The target is YyaC, a putative sporulation protein from Thermosyntropha, and the sequence here may be just one domain of it. The site is a stretch of strands and loops with a helix at its edge, mixing nonpolar patches with polar and charged side chains.

The target sequence is: MYRLEKHYAEPDIIENLAGVLHEIYLIYDAEPLFICLGSDRHILDCFGPLTGTMAKELAPDLCLYGTLDEPIHSGNIGLFMEKIKEKYNKGYVIIAVDASLGNIRDLGVIRIREGPILPGKALDKRLPPVGQIAITGIVGEKLGDKNLSSLKPKSIKHVYHMARVLSRAIALGHKRWE

The starting design is a 69-residue minibinder: MKKSEELYERMEALAKADKDNVREEMEAVAKEFGATAIFNYDDEQEADYVFVTYKEGGKIFSFVEFLLN

A model of the two together, with the target as the first chain:
Amino acid sequence: MYRLEKHYAEPDIIENLAGVLHEIYLIYDAEPLFICLGSDRHILDCFGPLTGTMAKELAPDLCLYGTLDEPIHSGNIGLFMEKIKEKYNKGYVIIAVDASLGNIRDLGVIRIREGPILPGKALDKRLPPVGQIAITGIVGEKLGDKNLSSLKPKSIKHVYHMARVLSRAIALGHKRWE
Amino acid sequence: MKKSEELYERMEALAKADKDNVREEMEAVAKEFGATAIFNYDDEQEADYVFVTYKEGGKIFSFVEFLLN
Repeated sequence: MYRLEKHYAEPDIIENLAGVLHEIYLIYDAEPLFICLGSDRHILDCFGPLTGTMAKELAPDLCLYGTLDEPIHSGNIGLFMEKIKEKYNKGYVIIAVDASLGNIRDLGVIRIREGPILPGKALDKRLPPVGQIAITGIVGEKLGDKNLSSLKPKSIKHVYHMARVLSRAIALGHKRWE
Repeated sequence: MKKSEELYERMEALAKADKDNVREEMEAVAKEFGATAIFNYDDEQEADYVFVTYKEGGKIFSFVEFLLN
């Protein structure tokens, strides 16, 4: 079940995203901490770190990890989570941001749901789920059991636009949080 | 034993149980602890799971358990 499911080009998308984030903050009665997952080495996998970079530029005091300069991906997520363990457990509502595959007609759709991002099948079971809330952007078509890294991306367009609207919504929600 | 640890152990035992009403029992356990249980399906692991959230003393405790089916 999605609290929001909208394409990045829909009218008022930034306000809609920020509104849902605000509702989540009120329900959890907690400051958000964003964990943006992905790498800078694959166009489709940079949705998270690109969003994180853009959001930090707009709101430098935002509690956020995962940027193009310091990405959090399958290769380093275990060490990263241990490194921030104390802050991670400090009572934030943890909001994970990640790229996802889906139906081709949902390309460019941003979704917000309750529940974590689960690390990939290649990750050790000792890695915890990430967050209580997941924000996903649909960057490509799910074809059988193929993963994101095996896809040949054709354009950064949808990733860029999703990251742009989501980062602005995050920054707007940050200014409203008190 | 902390309540968060007891909750985790109770849910882990249910996740390993081979019976039809495990979800109803997990919901009852969550209610007993004042926790939330959300059920979903993970495409990559091809398995159902429960996401459990428990808030106490300003801290949020959460975990995932994969179900047998």

Nothing here was measured: all structures and binding effects are computed predictions. Each variant is built on, and compared with, the best design so far, which we'll call the working design. Replacements are always in the binder.

G57D yields a binder predicted to grip the target more firmly than the starting design. Neither glycine nor aspartate makes steady contact from this loop. Binder Q45 newly rests against target L118, so the benefit may be indirect. D57 is carried forward.

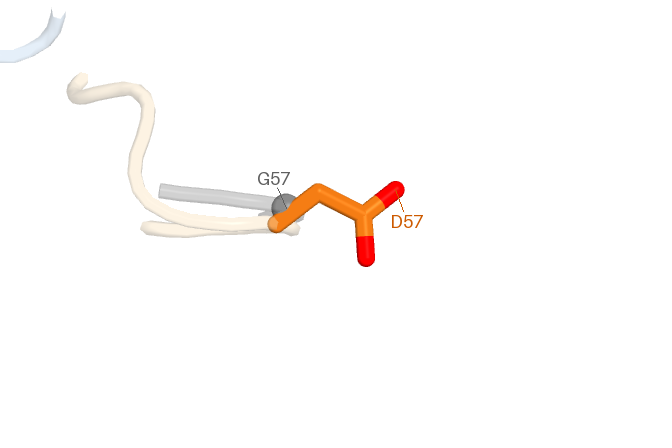
G57D, with no target residue near enough to draw; close-ups show the old side chain in gray, the new one in orange and target residues in blue. These views use one predicted model apiece and draw its polar contacts as dashes; a bond that most other predictions lack is treated as absent in the text.

With I38D, the binder is expected to bind less tightly. I38, on the first strand, lies against target E114, and the variant has no reliable placement. Aspartate probably gives up nonpolar contact while bringing a negative charge close to another. I38 stays.

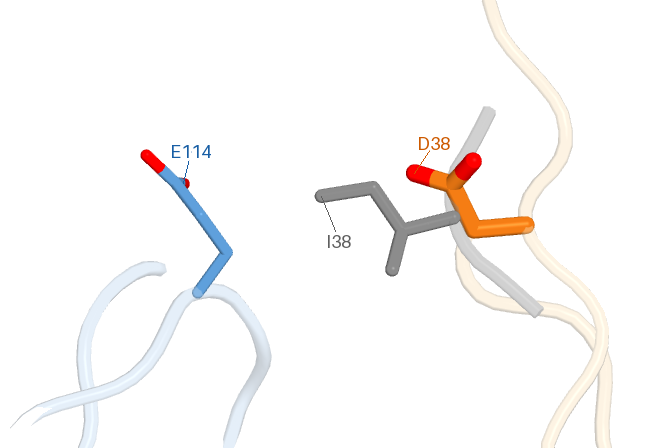
I38D beside target E114.

Combine Y49M, S62T and L68W, and the binder is predicted to bind much less readily. In the working design, Y49 meets target L118, S62 hydrogen-bonds to target Q132, and L68 meets target L123. The variant's position is uncertain, and no single replacement can be blamed. All three are dropped.

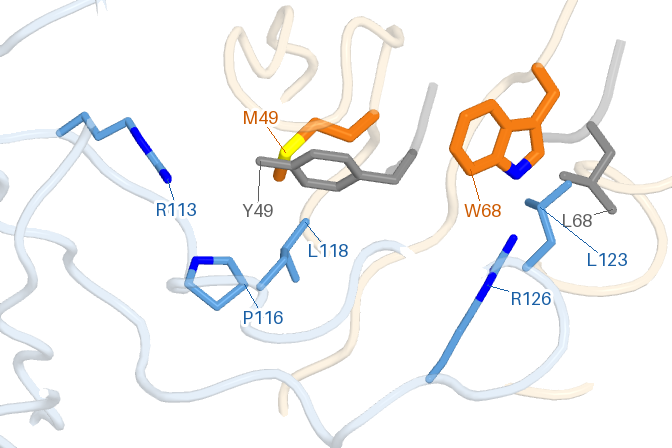
Y49M and L68W among target P116, L118, L123 and R126.

V64Q sends predicted binding sharply down. V64, on the third strand, sits against target P129, and no dependable complex emerges with glutamine. A longer, polar side chain likely suits the nonpolar proline ring poorly, so valine remains.

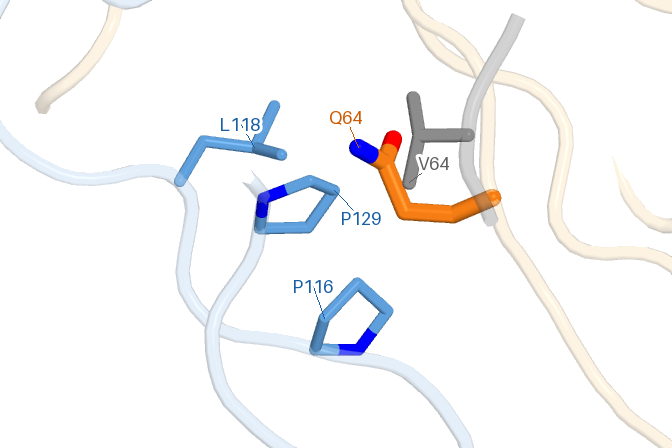
V64Q with target P116, L118 and P129.

I60L makes the binder bind worse in the model. I60 nestles among target Y28, V93 and Q132, while the leucine variant cannot be placed with confidence. The two side chains are the same size, which suggests that shape matters: isoleucine branches closer to the backbone, a feature that also suits strands. I60 is retained.

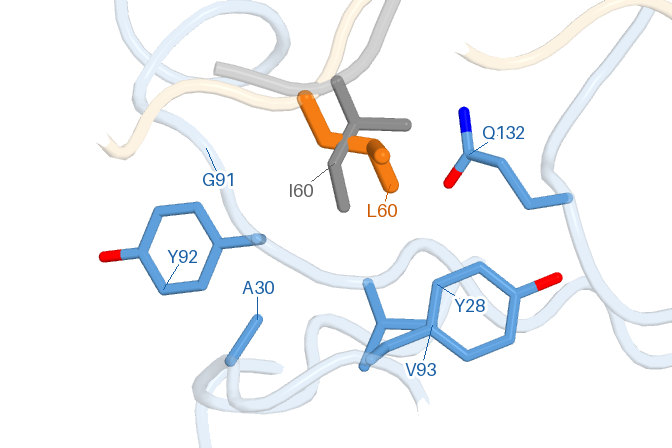
I60L near target Y28, V93 and Q132.

Together, D43T, A47V, K55V and I60T yield a binder predicted to hold the target less firmly, and none is kept. D43 had no steady contact and A47 only grazed target L123, but K55 hydrogen-bonded to the backbone of target Y28 and D29. Valine's side chain cannot make those bonds, and threonine offers less nonpolar surface than I60. Either could contribute, though the new binding position is unresolved.

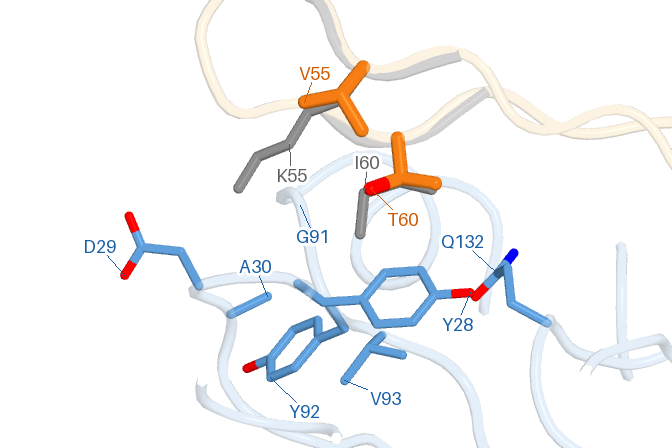
I60T and K55V near target Y28, D29, V93 and Q132, with the variant laid onto the earlier design's pose.

With F51L, the binder is expected to bind far less tightly. F51, on the second strand, covers target G115, P116 and Q132, and the variant finds no convincing fit. Leucine's forked shape may sit awkwardly where the flat ring lay. The working design is unchanged.

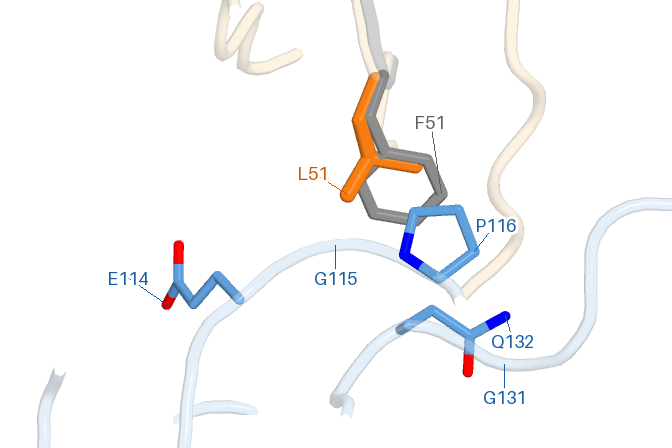
F51L by target G115, P116 and Q132, with the variant laid onto the earlier design's pose.

Make the replacement T36K, and the binder is predicted to bind more readily. Threonine had no steady contact, whereas lysine reaches from the first strand to form a salt bridge with target E114. That pairing seems to outweigh both the nearby positive charge of target R3 and the loss of binder Q45's contact with target L118. K36 joins the working design.

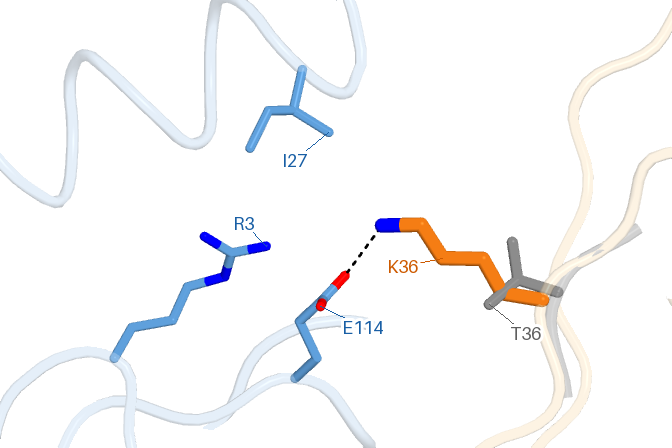
T36K with target R3, I27 and E114.

F51A, F61E and S62T together send predicted binding sharply up, and all three are adopted. A51 retains only the phenylalanine's contact with target P116. T62 preserves serine's hydrogen bond to target Q132 and adds its own contact with P116, while E61 brushes Q132 where F61 had no steady partner.

Elsewhere, binder Q45, T53 and K59 gain contacts with target R126, Q132 and N89, respectively. Binder K55 loses its backbone hydrogen bonds and a salt bridge to target D29. Perhaps alanine leaves room for threonine's extra methyl group, which could explain why S62T fared poorly in a variant that still had F51. No replacement can take the credit alone.

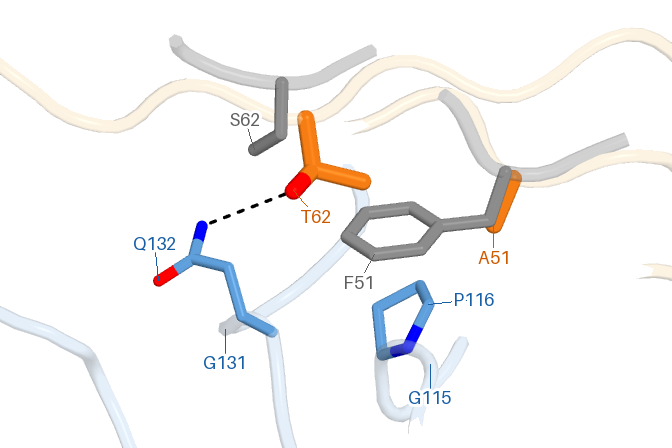
F51A and S62T against target G115, P116, G131 and Q132.

The trio I38V, E61K and T62S makes modelled binding much worse and is discarded. With no trustworthy complex, we can only reason from the old contacts. Valine shortens the side chain lying on target E114, serine removes a methyl group near target P116, and lysine reverses the charge beside target Q132.

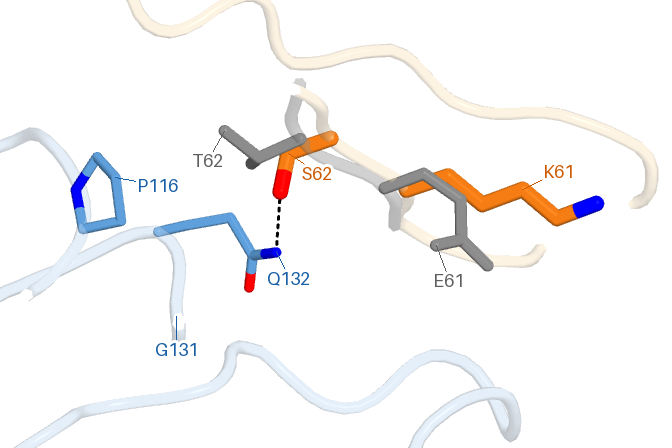
T62S and E61K near target P116, G131 and Q132.

D43F yields a binder predicted to grip the target far less firmly. D43 lightly touched target K142 from a loop. The variant docks differently, with F43 against target H42, L44, D45, L101 and L151 and a backbone hydrogen bond to H42. An exposed aromatic ring may favor a competing patch, and the added contacts bring no advantage. D43 stays.

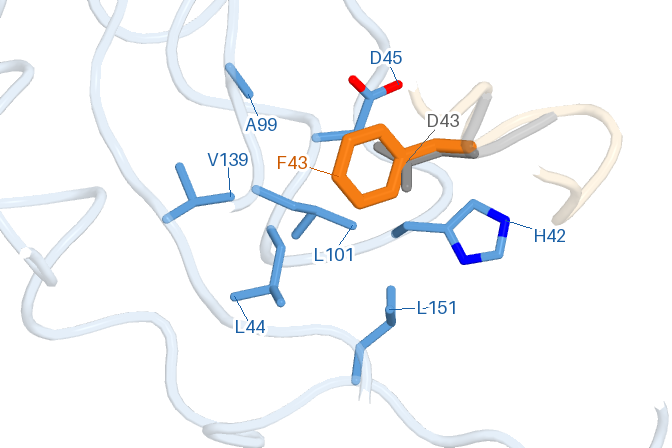
D43F among target H42, L44, D45, L101 and L151, with the old binder laid onto the new pose.

With T53P, K55L, G58A and F63A, the binder is expected to bind much less tightly, so the set is dropped. T53 rested on target Q132, and G58 made a backbone-to-backbone hydrogen bond with target G91. K55 and F63 had only glancing contacts. The variant's placement is unclear, but proline could disrupt the second strand, and alanine could strain a loop shape that glycine allows.

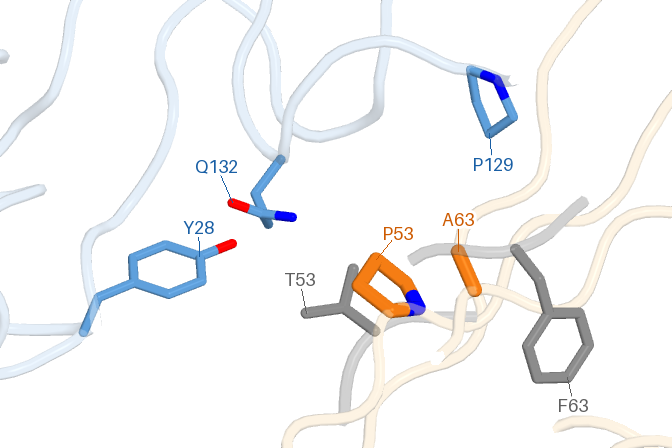
T53P and F63A near target Y28, P129 and Q132, with the variant laid onto the earlier design's pose.

Introduce E44L, K55Y, E61Y and V64D, and the binder is predicted to bind far less readily, with no well-defined complex. The first three positions only skimmed the target, while V64 lay against target L118 and P129. A charge on that nonpolar patch is the likeliest problem, in line with V64Q, though it isn't isolated here. None is carried forward.

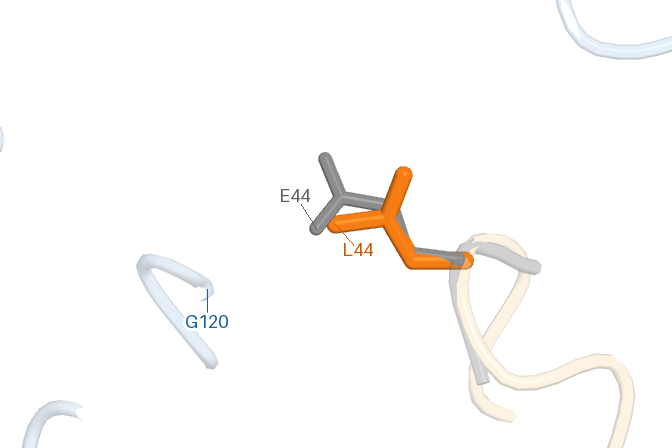
E44L beside target G120, with the variant laid onto the earlier design's pose.

Y8K, D48N, Y54F and K59A move predicted binding up, and all four enter the working design. Positions 8, 48 and 54 have no steady target contact before or after. K59 leaned on target N89, whereas alanine just brushes target N89 and K90. Removing a positive charge near the target's lysines may help, but the contacts don't clearly explain the gain.

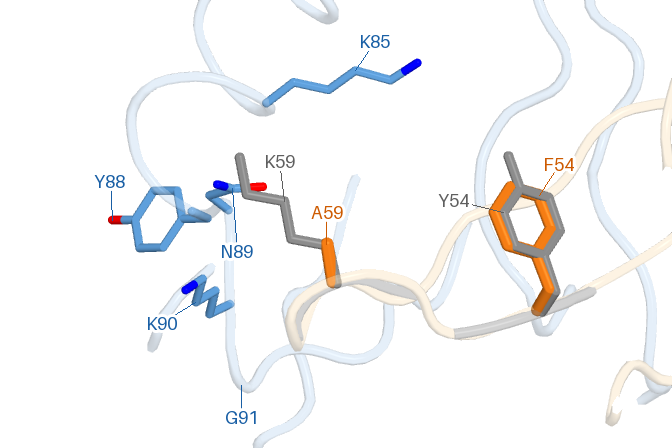
K59A and Y54F near target K85, Y88, N89 and K90.

A51L, D57G, E61D and F63I make the binder bind much worse in the model and are set aside. A51 sat against target P116, and E61 had by now formed a salt bridge with target K85. D57 and F63 grazed target K90 and P129, respectively. The variant has no reliable position, but leucine may again fit poorly at 51, and the shorter aspartate may not reach K85.

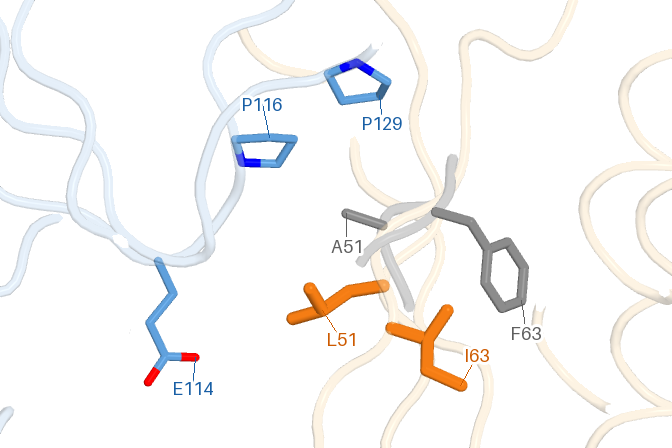
A51L and F63I near target E114, P116 and P129.

D57N, A59K and T62S yield a binder predicted to grip less firmly, and they are not kept. S62 still hydrogen-bonds to target Q132 but loses threonine's contact with P116. N57 gives up a light touch on target K90, and K59 only skims target N89 and G91. Binder K55 regains its backbone hydrogen bonds to target Y28 and D29, while binder D43 loses target K142 and binder G58 loses its bond to target G91. Those losses, or the added positive charge near target lysines, may account for the decline.

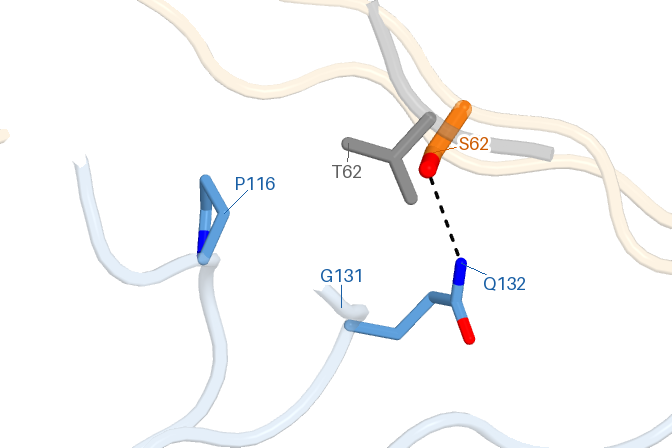
T62S beside target P116, G131 and Q132.

The best design overall carries Y8K, T36K, D48N, F51A, Y54F, G57D, K59A, F61E and S62T. It is predicted to bind far better than the start, through a confidently modelled interface.

Its sequence is: MKKSEELKERMEALAKADKDNVREEMEAVAKEFGAKAIFNYDDEQEANYVAVTFKEDGAIETFVEFLLN

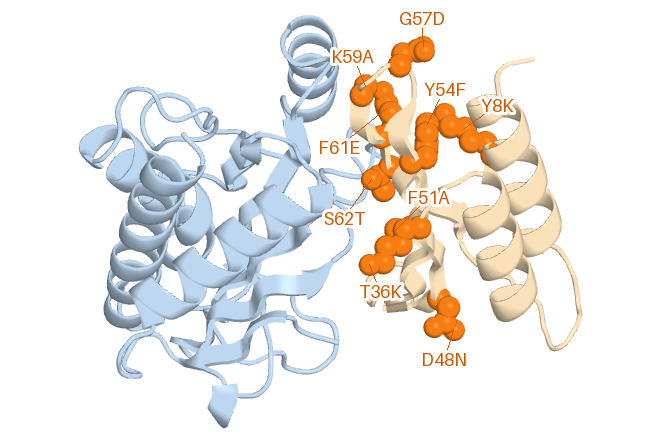
The final complex, with the target in pale blue, the binder in pale orange and side chains that differ from the start as orange spheres.

For this target, the predictions favor a binder whose strands present well-fitted nonpolar side chains: I60 against target Y28, V93 and Q132, V64 against target P129, and I38 along target E114. Binder Y49 and F66 cover target L118, though neither was tested alone. At target P116, they favor a small A51 beside T62, which also hydrogen-bonds to target Q132, a pairing supported only as part of a larger change.

Around that center, the predictions favor complementary charges: binder K36 for target E114 and, less certainly, binder E61 for target K85. They also favor aspartate over glycine at 57, next to the G58 backbone bond with target G91. They argue against an acid at 38, leucine at 51 or 60, a polar or charged side chain at 64, and phenylalanine on the loop at 43.